At the heart of this site is a methionine on a target helix that four binder side chains crowd around at once. It belongs to an HD domain-containing protein, and the binder is a 63-residue minibinder. No experiment stands behind what follows: the structures and all effects on binding are a model's predictions.

Target: MNQKDRIELFKAMMNKANINEDFLDWLIQEGFFTAPASRKYHGNYEGGLFDHSYAVTETLVEITERMNLEWQLPRSPYVIGMFHDICKLDQYKKVIDVEGVQYMGKDEVEGEKYHYEYKESSLFPGHGDKSVLMLAAWIHLTEEEILCIRYHMGAYETNDWTYFDRAIRKYETVLWTHTADMVASKVNGI
Starting design: QDLLDEALDIDRRLYDVFEKLDEEDDDSGVDEETRKAAEESFSEAYTALLDVGDKIKEARKRQ

Modelled complex:
Amino acid sequence: MNQKDRIELFKAMMNKANINEDFLDWLIQEGFFTAPASRKYHGNYEGGLFDHSYAVTETLVEITERMNLEWQLPRSPYVIGMFHDICKLDQYKKVIDVEGVQYMGKDEVEGEKYHYEYKESSLFPGHGDKSVLMLAAWIHLTEEEILCIRYHMGAYETNDWTYFDRAIRKYETVLWTHTADMVASKVNGI
Amino acid sequence: QDLLDEALDIDRRLYDVFEKLDEEDDDSGVDEETRKAAEESFSEAYTALLDVGDKIKEARKRQ
């Protein structure tokens, strides 16, 4: 699946979320549809970030229907699922595995073996909180959306279960967002 | 509420198993039999979590 295909899937899924055209242009320019989701495992390939984000969104929608979850806004599972990992836009660089030749970033030669490394120029530490900050520049998030994105890794980032528990008790959807992220990493389900 | 507490308990067990299966730089040396058991545990925990979620959904209808 190429970048054009991923953009069309994004548009179809996010239709009812009223995504700003300038935001979509920014996502394309910054590599949302070409970035990996991780360095080694799930989505460690070109386009993996989108593929993971799409799968999380599908899973969260399925859970929403099964549990009759009441979101504050109908758009919320789509915004949360699609953008929870947006922090990864500037986290990795592509390194070509060719003897005597190395290519960095988006100008890589297709068909060659490559891997991903952490990018030293990343300016913001964090995962869930970084995603919230990046997304807030483009979307006026509700508290529920902020907490779902903030804690999509559970207490892992902060290792503070107290605040994760408080968020879940205020918004049950925080639990299900975290669940969807874990389940989507098993693309074919287990 | 008691159902939400149960769901949180299951979620923590699910997360623990998830970490074993999805660690990016882990070289734990876990053999295939142990990995398969962990995958089965993940599926069991997820099913249990969905079942509790169904109970929470039914409790909401009666409130």

The methionine is target M182, met by binder L14, Y15, F18 and F42. Around it lie hydrophobic, aromatic and charged target residues. Binder positions up to 26 discussed here are on its first helix; those from 39 onward are on its second. The starting design is the first working design.

Design 1: positions 15, 25 and 57

Binder Y15 packs against target Y156, H178 and M182. D25 skims R39, K40 and Y41. K57 hydrogen-bonds to the backbone of R66 and lies against M67 and N68. Is Y15->H/D25->E/K57->V deleterious to binding of the target?

Yes, it is predicted to be deleterious, and the working design stays. The model gives no reliable pose, so the new contacts are unknown. One likely factor is that valine's side chain cannot replace lysine's hydrogen bond.

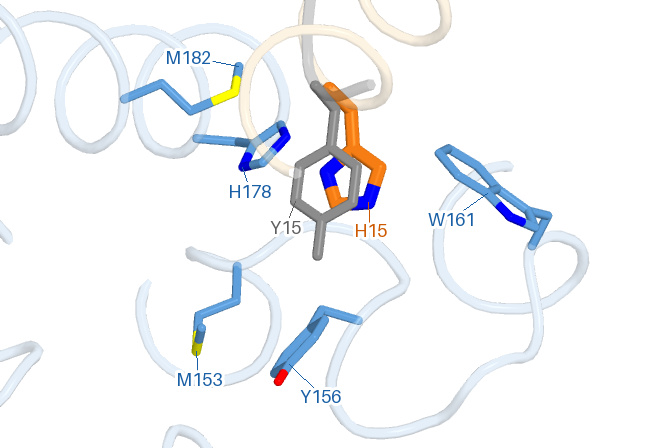
Y15->H, with the old side chain gray, the new one orange and target residues including Y156, H178 and M182 blue. Only one of the repeated predictions is pictured each time, with dashes for its possible hydrogen bonds; a bond that most other predictions lack is treated as absent in the text.

Design 2: positions 22, 26 and 46

D22 hydrogen-bonds to target H42, D26 brushes Y41, and Y46 packs on T179 and V183. If we make D22->N/D26->E/Y46->F, do we lose affinity?

Yes, predicted affinity falls, and the working design is kept. Again there is no dependable pose. D22->N removes a negative charge and Y46->F a hydroxyl, but the available contacts don't show which change matters.

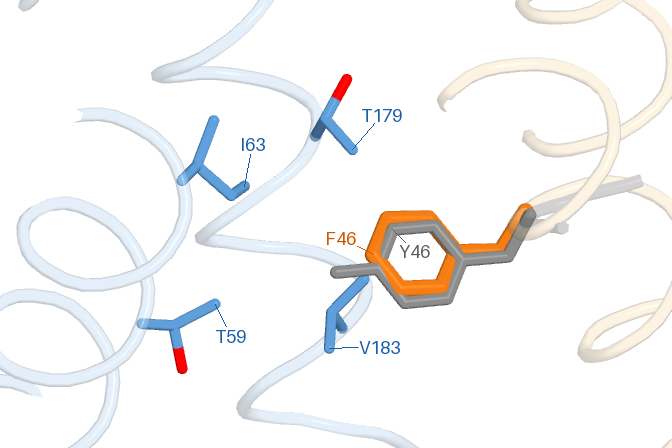
Y46->F beside target T59, I63, T179 and V183.

Design 3: positions 8, 26 and 56

L8 packs on target I168, D26 brushes Y41, and I56 has only a glancing contact with E172. I am working through a panel of designs and would really appreciate your view: does L8->I/D26->E/I56->L make the binder stick better to the target?

Yes, by a large margin in the prediction, and this becomes the working design. I8 still packs on I168. E26 now packs on Y41, and its backbone hydrogen-bonds there too. L56 grazes E172 and W176. Elsewhere, D11 gains contacts with H178 and T179. Glutamate's extra length may help it cover Y41, though the three mutations can't be separated.

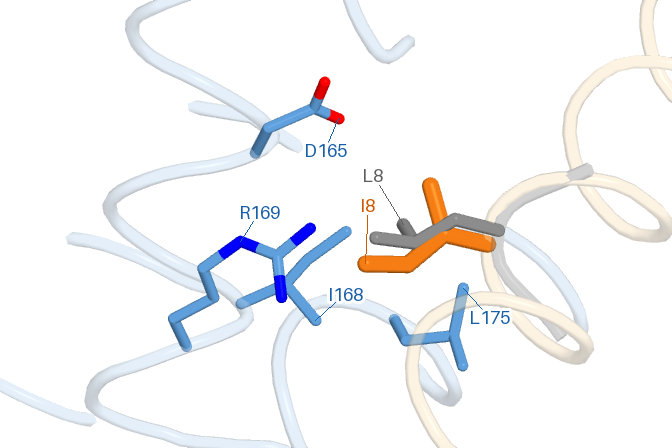
L8->I beside target D165, I168, R169 and L175.

Design 4: positions 11, 15 and 20

D11 packs on target L175 and H178 and hydrogen-bonds to H178 and T179. Y15 now packs on W161, H178 and M182. K20 has no lasting target contact. Tell me plainly whether D11->Q/Y15->H/K20->D helps or harms the binder's binding.

Harms, according to the prediction; the working design stands. Q11 keeps both hydrogen bonds but packs on W161 instead. H15 packs on A155, Y156 and W161 and hydrogen-bonds to N159, leaving H178 and M182. Histidine, smaller and more polar than tyrosine, is probably a poorer partner for M182.

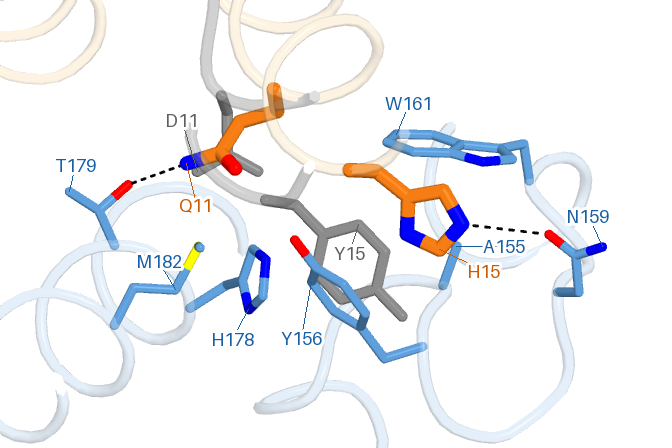
D11->Q and Y15->H among target residues including W161, H178, T179 and M182.

Design 5: positions 4, 5 and 60

L4 packs on target I168 and R169, and D5 forms a salt bridge with R169. R60 hydrogen-bonds to the backbone of M67 and pairs with E172. For my report I need a short answer, if you would be so kind: what is the expected effect of L4->I/D5->E/R60->K on binding?

It is expected to diminish binding, so the working design is unchanged. I4 keeps its packing, but E5 hardly meets R169. K60 keeps the salt bridge with E172 and loses the hydrogen bond to M67. Lysine shares arginine's charge but has fewer hydrogen-bonding groups, which may be part of the cost.

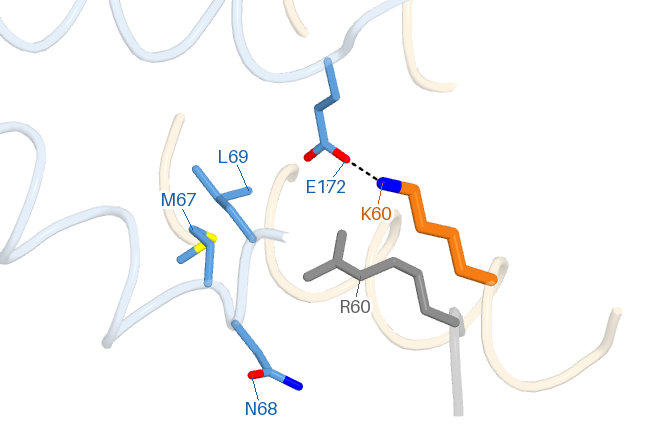
R60->K beside target M67, N68, L69 and E172.

Design 6: positions 11, 12 and 42

D11 has the L175, H178 and T179 contacts described above. R12 packs on target W161, and F42 on M182, V183 and K186. Is D11->T/R12->I/F42->Y deleterious to binding of the target?

Yes, strongly so in the prediction, and the working design remains. No trustworthy pose is available. Tyrosine adds a polar hydroxyl to a ring that sat against M182 and V183, a plausible but unproven contributor.

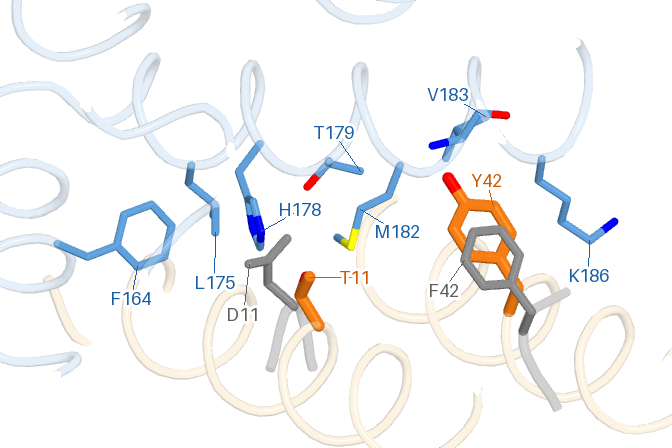
F42->Y and D11->T, laid onto the earlier design's pose, near target H178, T179, M182 and V183.

Design 7: positions 18, 42 and 54

F18 packs on target M182 and S185, F42 on M182, V183 and K186, and D54 forms a salt bridge with R66. If we make F18->K/F42->K/D54->N, do we lose affinity?

Yes, a large loss is predicted, and the working design is retained. The pose is too uncertain to read. Two charged lysines probably suit the M182 surface less well than two phenylalanines, and one would start out near the like-charged K186.

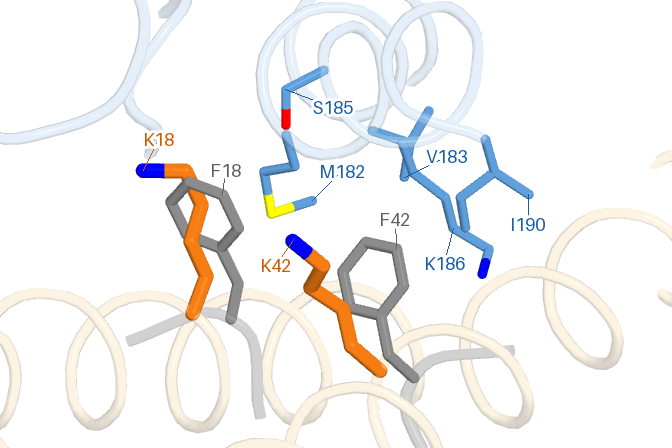
F18->K and F42->K beside target M182, V183, S185, K186 and I190.

Design 8: positions 22, 25 and 39

In the working design D22 only skims target H42, D25 lightly touches Y41 and H42, and E39 has no stable partner. I am still working through my panel and would value your view: does D22->Q/D25->E/E39->D make the binder stick better to the target?

Yes, improved binding is predicted, and this is the new working design. Q22 still only skims H42. E25 packs on H42 and hydrogen-bonds to it, while D39 packs on K186 and forms a salt bridge with it. The new pairing of opposite charges at K186 likely helps, but no single mutation can claim the gain.

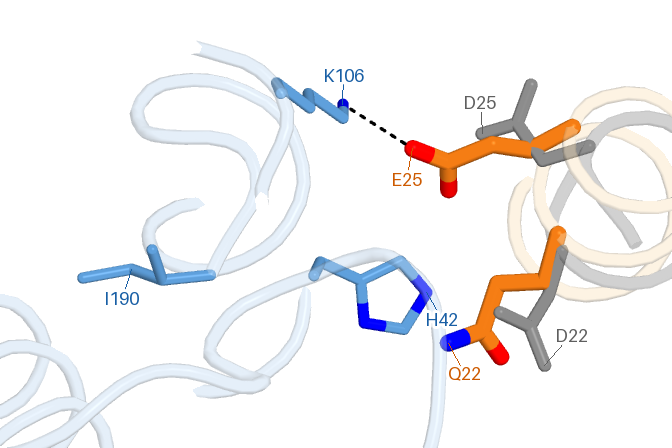
D22->Q and D25->E beside target H42, K106 and I190.

Design 9: positions 11, 23 and 46

D11 still contacts target L175, H178 and T179, Y46 packs on T179 and V183, and E23 touches nothing consistently. Tell me plainly whether D11->Q/E23->R/Y46->F helps or harms the binder's binding.

Harms, and severely, by the prediction; the working design stays. Q11 still packs on L175 and H178 and hydrogen-bonds to T179 and the backbone of L175, but not to H178. F46 keeps its packing, and R23 finds no partner. E25 also stops packing on H42. These modest shifts don't explain so large a drop.

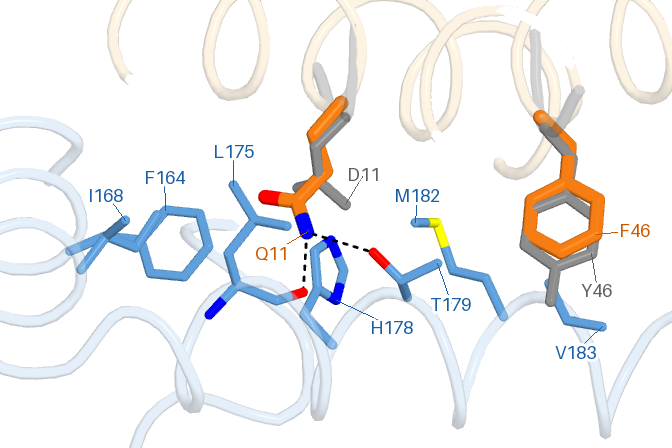
D11->Q and Y46->F near target L175, H178, T179, M182 and V183.

Design 10: positions 25, 42 and 49

E25 packs on and hydrogen-bonds to target H42. F42 packs on M182, V183 and K186, and L49 on W176 and T179. For my report, a short answer again, please: what is the expected effect of E25->Q/F42->H/L49->I on binding?

It is expected to diminish binding greatly, and the working design is kept. No new contacts can be assigned with confidence. Histidine is more polar than phenylalanine, which may suit M182 and V183 poorly.

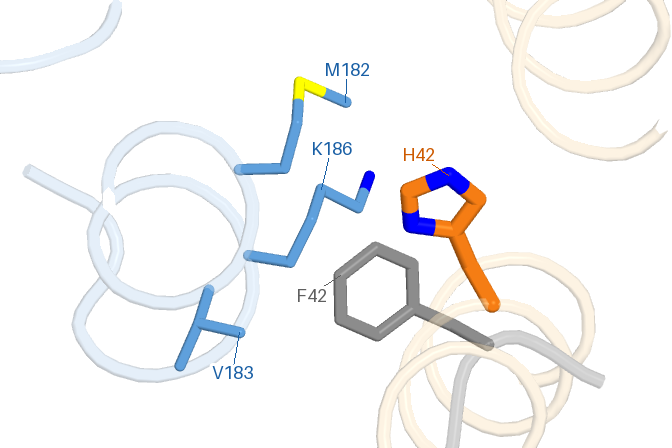
F42->H beside target M182, V183 and K186.

Design 11: positions 53, 57 and 60

G53 grazes target M67 and W176. K57 hydrogen-bonds to the backbone of R66 and packs on M67 and N68. R60 hydrogen-bonds to the backbone of M67 and pairs with E172. Is G53->I/K57->V/R60->V deleterious to binding of the target?

Yes, highly deleterious by prediction, and the working design holds. The variant's pose is unreliable. Valine's side chain can offer neither hydrogen bonds nor charge, so both polar anchors are probably lost.

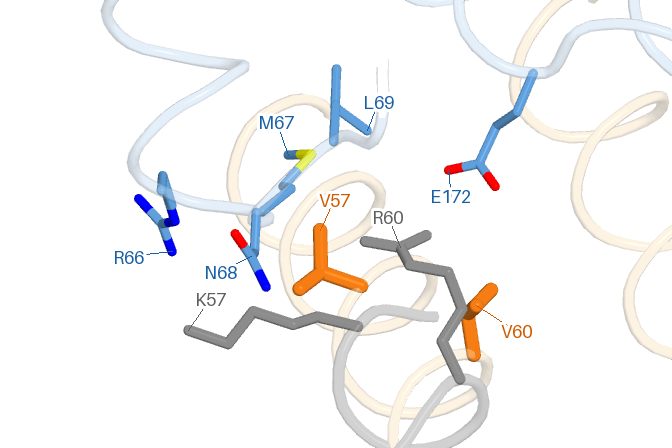
K57->V and R60->V, laid onto the earlier design's pose, near target R66, M67, N68 and E172.

Design 12: positions 8, 39 and 54

I8 packs on target I168 and L175, D39 packs on K186 and forms a salt bridge with it, and D54 pairs with R66. If we make I8->L/D39->N/D54->E, do we lose affinity?

Yes, predicted affinity falls sharply, and the working design is unchanged. L8 keeps I168 but loses L175. N39 still packs on K186 without the salt bridge, as expected of an uncharged side chain. E54 keeps its pairing with R66. Which mutation costs most is unclear.

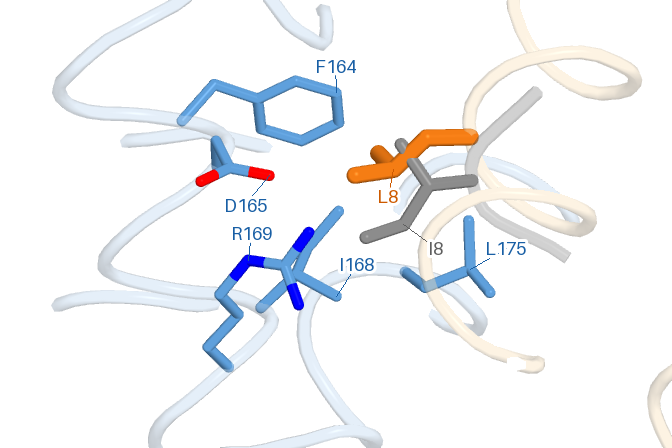
I8->L beside target F164, D165, I168, R169 and L175.

Design 13: positions 22, 53 and 60

Q22 skims target H42, G53 grazes M67 and W176, and R60 holds the backbone of M67 and the charge of E172. One more from my panel, and I would welcome your opinion: does Q22->S/G53->W/R60->M make the binder stick better to the target?

No, it makes predicted binding much worse, so the working design stays. There is no dependable pose. Methionine carries no charge to pair with E172, which is a likely part of the loss.

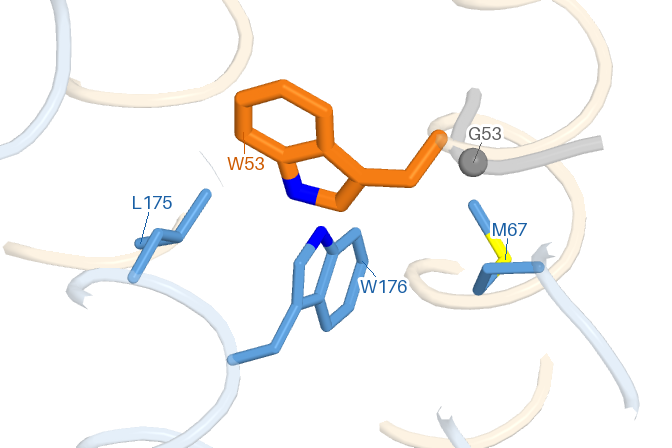
G53->W beside target M67, L175 and W176.

Design 14: positions 7, 26 and 50

A7 lightly touches target L175, E26 packs on Y41, and L50 packs on R66 and M67. Tell me plainly whether A7->E/E26->D/L50->V helps or harms the binder's binding.

Harms, with a large predicted loss; the working design remains. E7 packs on L175 but sits close to E172, D26 still packs on Y41, and V50 keeps M67 but loses R66. Repulsion between the two glutamates may contribute.

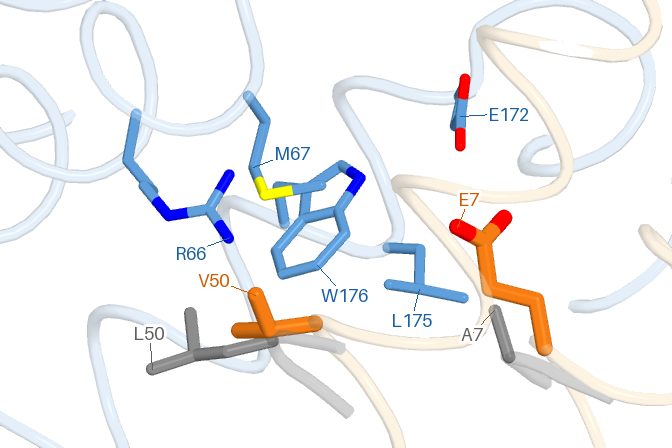
A7->E and L50->V near target R66, M67, E172, L175 and W176.

Design 15: positions 19, 53 and 56

E19 barely meets target Y156, G53 grazes M67 and W176, and L56 has slight contact with E172 and W176. For my report, briefly if you can: what is the expected effect of E19->W/G53->Y/L56->H on binding?

It is expected to diminish binding strongly, and the working design is not replaced. Yet W19 packs on M153 and Y156, while Y53 packs on M67 and W176 and hydrogen-bonds to E172. H56 has no stable contact, and E25 loses its hydrogen bond to H42. The added contacts don't account for the result; bulk at position 53 may carry a cost they don't show.

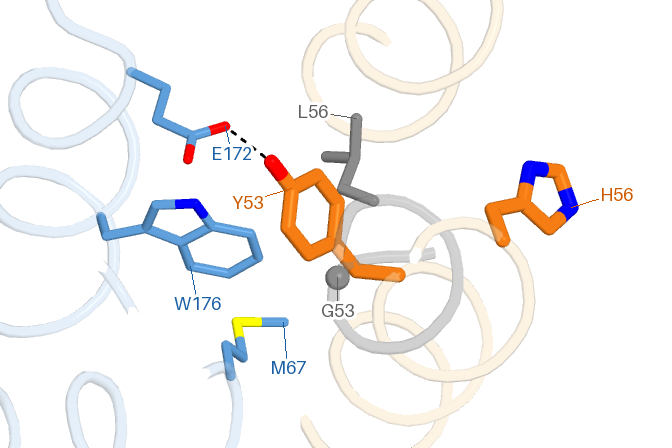
G53->Y and L56->H beside target M67, E172 and W176.

Where the designs end up

The best design overall is the one made by D22->Q/D25->E/E39->D on top of L8->I/D26->E/I56->L. It is predicted to bind far better than the start.

Final design: QDLLDEAIDIDRRLYDVFEKLQEEEEDSGVDEETRKAADESFSEAYTALLDVGDKLKEARKRQ

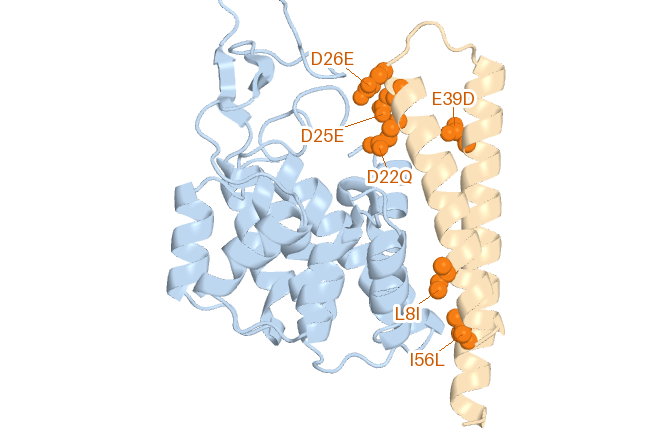
The whole final complex, target pale blue and binder pale orange, with side chains that differ from the start as orange spheres.

What this target wants from a binder

The predictions favor a greasy, aromatic center. Around target M182 and V183, that means phenylalanine at 18 and 42 and tyrosine at 15 and 46; every replacement tried there came in a losing design, even the mild Y46->F. Leucines at 49 and 50 extend this surface toward W176 and M67. At 8, isoleucine is favored over leucine: the swap accompanied a gain in one direction and a loss in the other.

Around that center, charges should match. Aspartate at 5 faces R169, aspartate at 39 faces K186 and aspartate at 54 faces R66. Arginine at 60 serves E172 and the M67 backbone, and lysine at 57 holds the R66 backbone. Aspartate at 11 is favored over glutamine or threonine beside H178 and T179. Glutamates at 25 and 26 reach the H42 and Y41 loop, although each also appeared in a losing design.

Best avoided, on these predictions, are polar or charged groups in place of the phenylalanines, valine at 57 or 60, a negative charge at 7 near E172, and any side chain larger than glycine at 53. Because mutations always came in threes, these are leanings rather than isolated effects. Contacts alone are also an imperfect guide, since some losing designs kept or even gained them.